# Fitting a nanobody to a helix-turn-helix regulator

How does a binder grip a surface where charged side chains crowd around a few nonpolar ones? That was the problem posed by this helix-turn-helix transcriptional regulator from Cyanophyceae. The site consisted of short helices and their connecting loops, with acids, bases, aliphatic groups and backbone all on offer.

Target sequence: MSQLLATPMAIKWRLTAVMADREVDNERLQELTGFHPGTISKLRNNPPRRIDMETLDKLCQALACTPGDLLRYVSGQDQKVSNDHPFND

Starting nanobody (VHH): QVQLVESGGGLVQPGGSLRLSCAASGSDSNALLQGWYRQAPGKQRELVAHINLYGGIKYADSVKGRFTISRDNAKNTVYLQMNSLKPEDTAVYYCNEVRWSPSRSYGGPPRLYDSWGQGTQVTVSS

All structures and shifts in binding described here came from computation, not experiment. Residues are numbered sequentially along each chain, not by an antibody scheme.

At the start, the binder's CDR1 and CDR2 lay against target E31, L32 and T33, with CDR2 also reaching target K58 and Q61. CDR3 covered the target from D21 to R28 and from A62 to A64. Every change below was made in the binder, on the current lead.

## Step 1: Y54F

Y54F probably made a better binder, according to the prediction. In CDR2, the tyrosine had rested on target T33 and K58 and hydrogen-bonded to Q61. Phenylalanine gave up that bond but packed against all three. A salt bridge from binder K58 to target E31 also disappeared, while binder N52 gained contact with target L32. I infer that the ring mattered more than its hydroxyl, which is costly to strip of water. This design became the current lead.

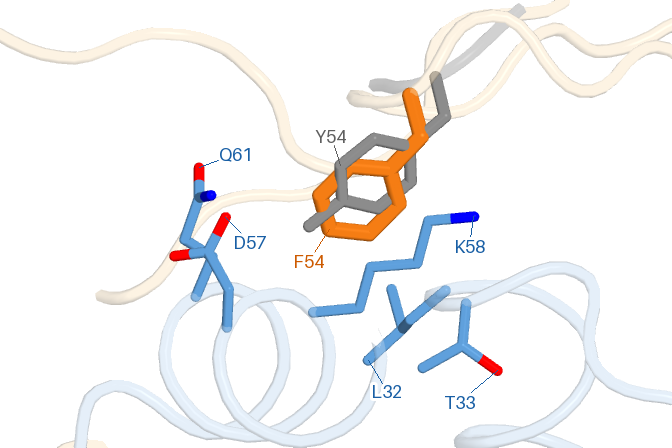
Y54F beside target T33, K58 and Q61, with the old side chain gray, the new one orange and target residues blue. These views use one predicted model apiece and draw its polar contacts as dashes; the description keeps to bonds found in a majority of the models.

## Step 2: D114E

Introduced into CDR3, D114E left the predicted affinity about the same. Aspartate had formed a salt bridge with target R28, and the longer glutamate did likewise. Both side chains are flexible enough, together with the arginine, that an extra methylene could presumably be absorbed. The lead kept D114.

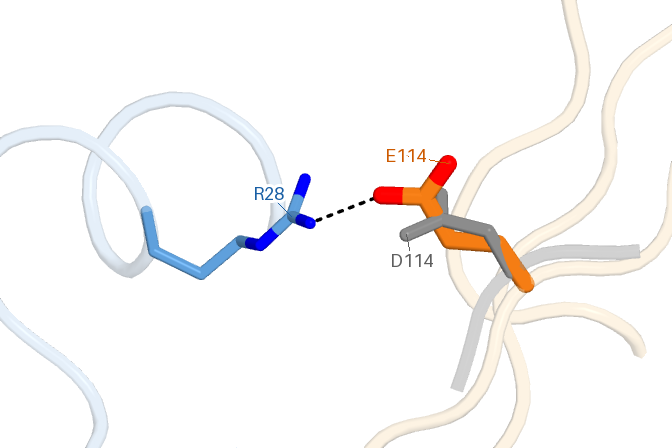
D114E with target R28.

## Step 3: D114W

With D114W in place, the modelled binder plausibly held the target about as well as before. Tryptophan replaced the salt bridge by packing on target R28, as aromatic rings often do with arginine, and binder K58 regained its bridge to target E31. Either these contacts compensated or the original charge pair was worth little. The change was not kept.

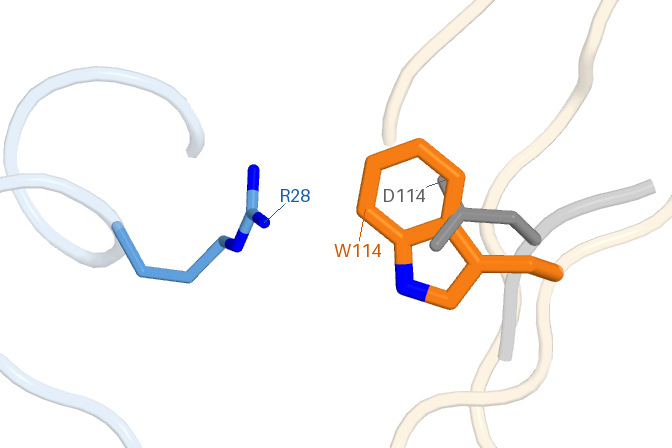
D114W with target R28.

## Step 4: W100Q

Edited by W100Q, the binder was expected to bind less strongly. This CDR3 tryptophan had lain against target R22, V24, A62, L63 and A64 and hydrogen-bonded to the A62 backbone. Glutamine reached only A64, and binder R111 also lost its hydrogen bond to the target D21 backbone. A small polar side chain apparently could not replace an indole that both covered a largely nonpolar patch and satisfied its backbone. W100 stayed.

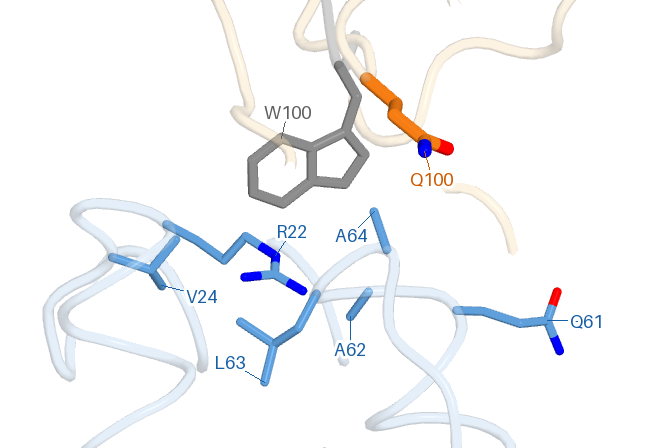
W100Q among target R22, V24, A62, L63 and A64.

## Step 5: L33W

L33W seemed to leave the computed affinity far lower. The CDR1 leucine had packed on target E31, whereas tryptophan only grazed target R28. Binder H50 lost its contact with E31 as well, and binder D114 its bridge to R28. The ring was probably too bulky here and disturbed its neighbours' seating on the helix. The lead retained leucine.

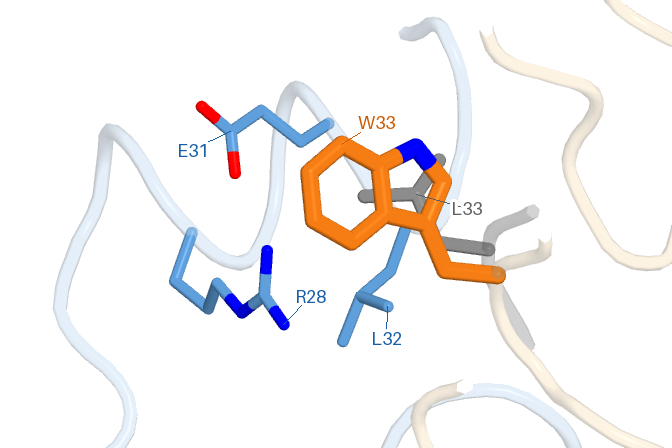
L33W near target R28, E31 and L32.

## Step 6: D114L

Relative to the current lead, D114L gave a roughly equivalent binder in the model. Leucine scarcely reached target R28, and no new contact replaced the salt bridge. Since acidic, aromatic and aliphatic residues all fared alike, that bridge seemed to contribute little, perhaps because water competes well for exposed charges. D114 remained.

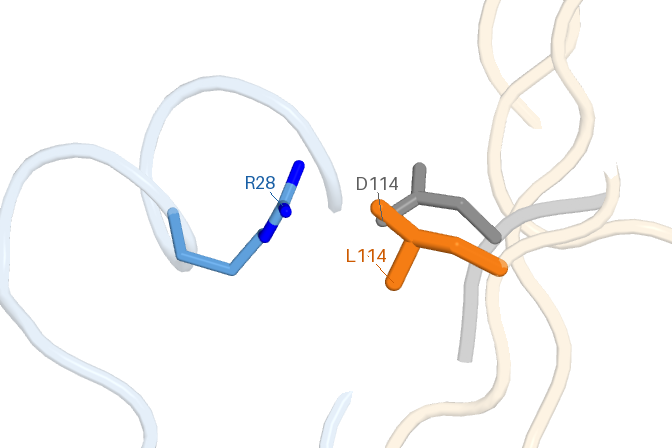
D114L with target R28.

## Step 7: G56N

The prediction marked G56N as a probable improvement in binding. The CDR2 glycine had made no stable contact, but asparagine settled against G34 in a target loop. Glycine leaves its backbone open to approach, so the new side chain may have usefully extended the interface there. The gain came despite binder D114 losing its bridge to target R28. This design, carrying Y54F/G56N, became the current lead.

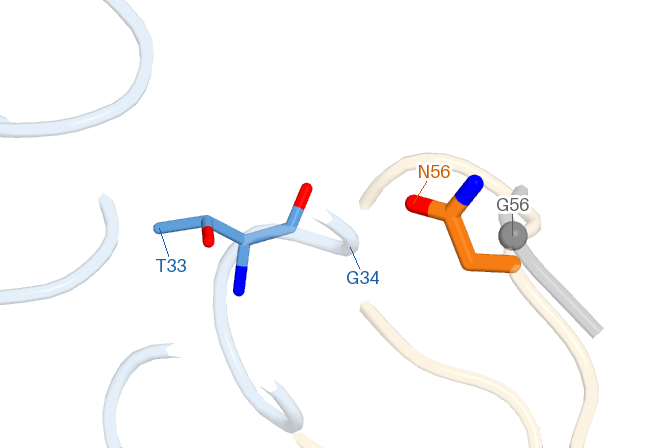
G56N beside target T33 and G34.

## Step 8: L32I

Placing L32I in CDR1 conserved the predicted affinity. The binder's leucine had only brushed target L32, Q61 and A62, while isoleucine packed more definitely on target L32. Rearranging the same nonpolar atoms appeared to make little difference, and the lead was unchanged.

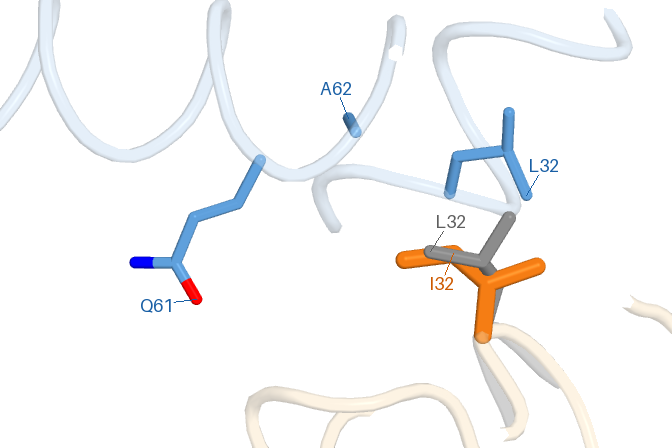
Binder L32I near target L32, Q61 and A62.

## Step 9: N52V

With N52V, the modelled binder looked far weaker. The CDR2 asparagine had hydrogen-bonded to the backbone of target E31 and L32 and packed on L32. Valine made only glancing contact from target E31 through G34, and binder L53 came away from target Q61. New packing by binder L33 did not make up for this. Carbonyls at the end of a helix lack their usual partners, so the likely explanation is that the amide satisfied them as valine could not. N52 was retained.

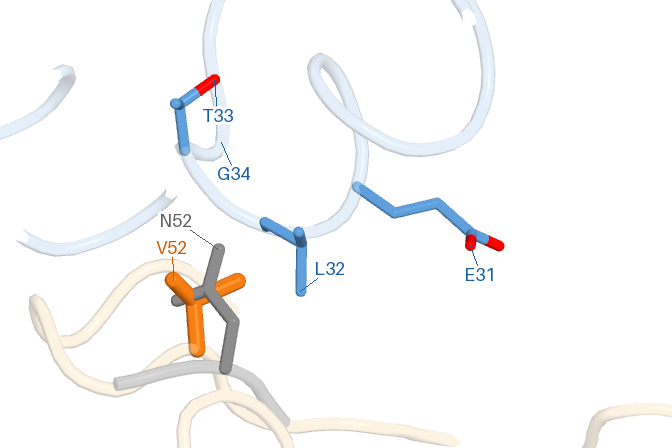
N52V against target E31, L32, T33 and G34.

## Step 10: L112I

Carrying L112I, the binder was expected to bind about as strongly. This CDR3 residue moved from target R28 to R22, V24 and L63. Meanwhile, binder W100 lost its contacts with R22 and V24 and its hydrogen bond to the A62 backbone. It looked like a trade, with isoleucine taking over part of the tryptophan's patch, and the change was not adopted.

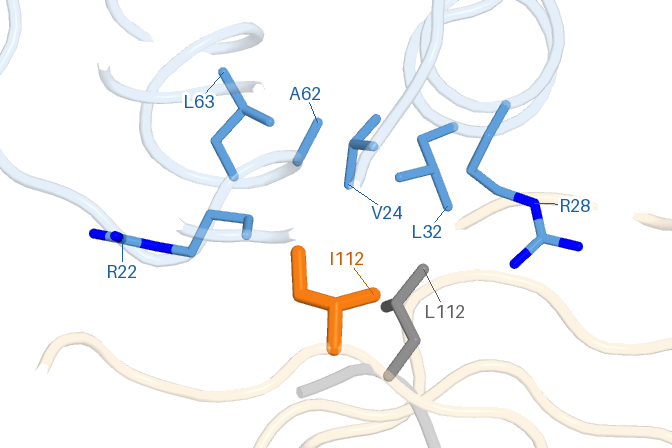
L112I among target R22, V24, R28 and L63.

## Step 11: F54Q

F54Q appeared to leave the predicted affinity much lower. Where phenylalanine had spanned target T33, K58 and Q61, glutamine packed only on K58 and hydrogen-bonded to Q61. The starting tyrosine had also bonded to Q61, but with a ring behind it. Such a bond was evidently a poor substitute for broad packing, and F54 stayed.

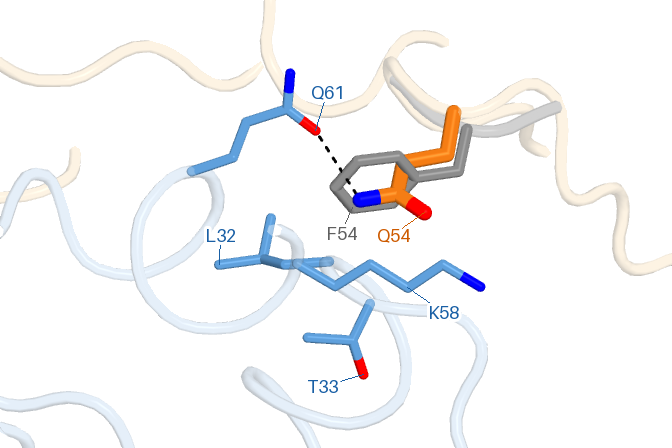
F54Q beside target T33, K58 and Q61.

## Step 12: R111P

Compared with the current lead, R111P made a poorer binder in the prediction. The CDR3 arginine had hydrogen-bonded to the target D21 backbone, packed on target E23 and formed a salt bridge with it. Proline held no lasting contact, and binder W100 slipped off target V24. Proline removes the charge and hydrogen-bond donors while also constraining the loop, so these effects could not be separated. The lead kept R111.

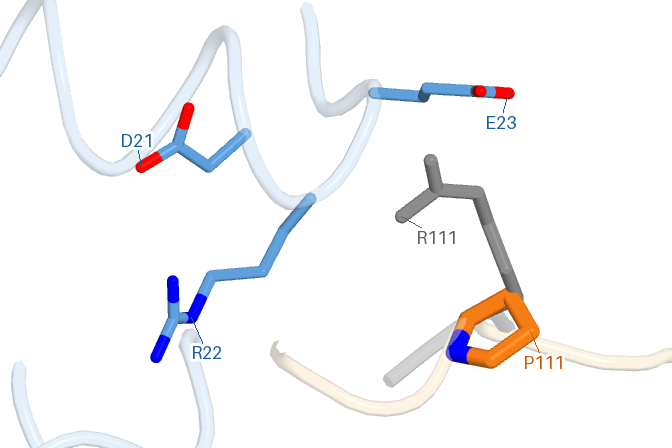
R111P near target D21, R22 and E23.

## Step 13: F54D

F54D was predicted to give a far worse binder. One might have expected aspartate to pair with target K58, but it only skimmed T33, K58 and Q61, where the ring had packed. Binder N52 also lost its packing on target L32. This lysine seemed more useful as a surface to lie against than as a charge to neutralize. The change was discarded.

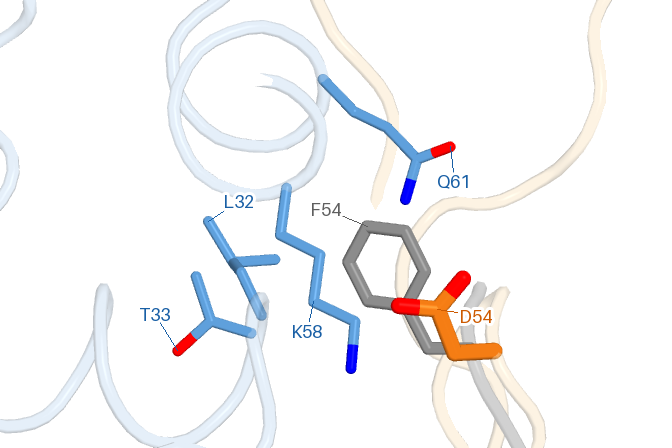
F54D near target L32, T33, K58 and Q61.

## Step 14: F54T

Introducing F54T severely compromised the computed affinity. Threonine kept contact with target K58 but lost T33 and Q61, with no other contacts changing. Like glutamine and aspartate, it presumably lacked the broad face needed to span these residues. Phenylalanine remained in the lead.

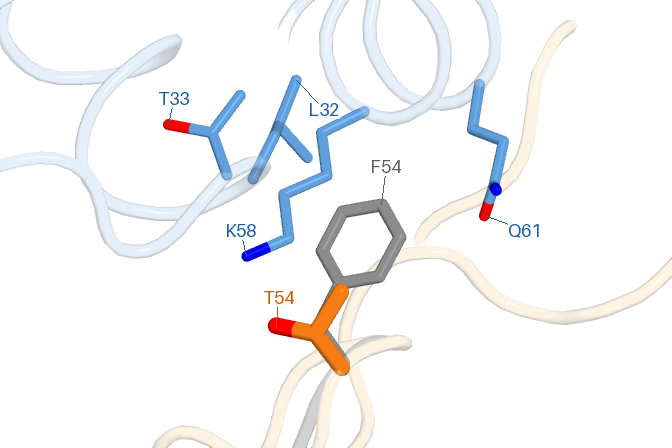
F54T beside target T33, K58 and Q61.

## Step 15: L112E

With L112E in place, the binder plausibly bound about the same, as modelled. Glutamate exchanged leucine's packing on target R28 for a salt bridge, and binder K58 paired with target E31 again. As at binder position 114, pairing with R28 brought no evident advantage. L112 was kept.

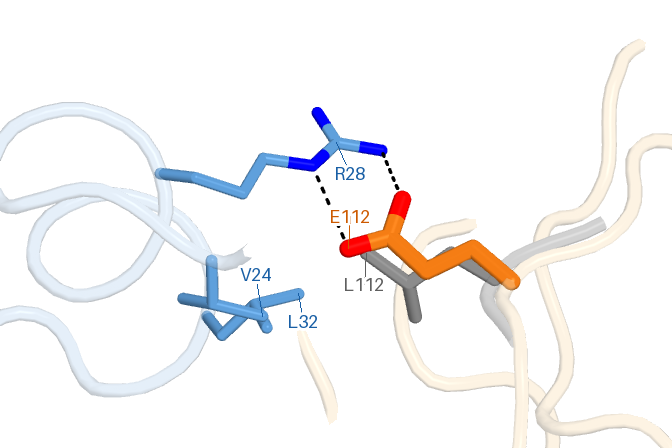
L112E near target V24, R28 and L32.

## Step 16: N56L

Changed by N56L, the binder was expected to bind less strongly. Leucine packed on target G34 just as asparagine had, so the contacts did not explain the loss. A compact polar amide may simply suit this exposed backbone better than a greasy side chain. N56 stayed.

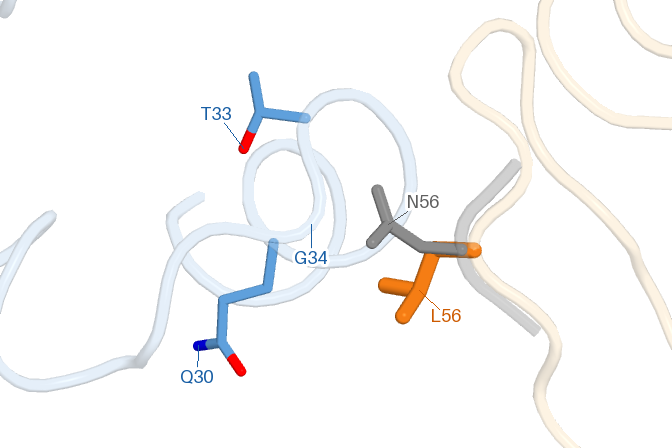
N56L near target Q30, T33 and G34.

## The resulting design

The best design overall carried Y54F/G56N, both in CDR2. It was predicted to bind far better than the starting nanobody, with a confidently modelled interface.

Its sequence: QVQLVESGGGLVQPGGSLRLSCAASGSDSNALLQGWYRQAPGKQRELVAHINLFGNIKYADSVKGRFTISRDNAKNTVYLQMNSLKPEDTAVYYCNEVRWSPSRSYGGPPRLYDSWGQGTQVTVSS

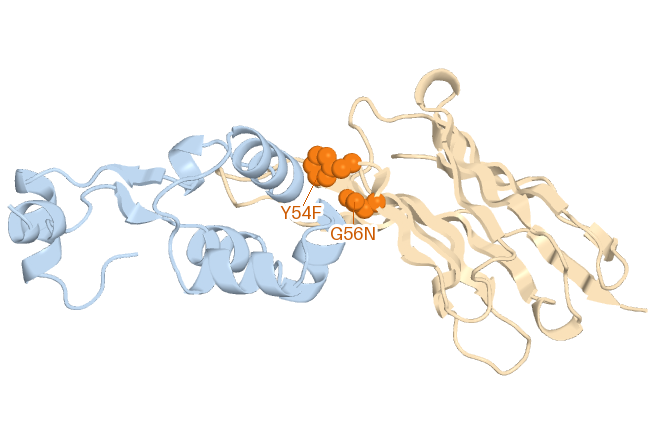
The whole final complex, with the target pale blue, the binder pale orange and the side chains that differ from the start as orange spheres.

## What this target asked of a binder

The predictions favored an interface carried by CDR2 and CDR3. In CDR2, that meant an aromatic ring at 54, preferably phenylalanine, across target T33, K58 and Q61. They also favored asparagine at 52 to bond to the backbone of target E31 and L32, and asparagine at 56 against target G34. In CDR3, they favored tryptophan at 100 on the patch around target V24 and A62 to A64, and arginine at 111 against target D21 and E23.

Binder positions 32, 112 and 114 tolerated the substitutions tried, and salt bridges to target R28 offered little. The predictions argued against smaller polar residues in place of the rings at 54 and 100, aliphatic replacements for the amides at 52 and 56, tryptophan's bulk at 33, and proline at 111.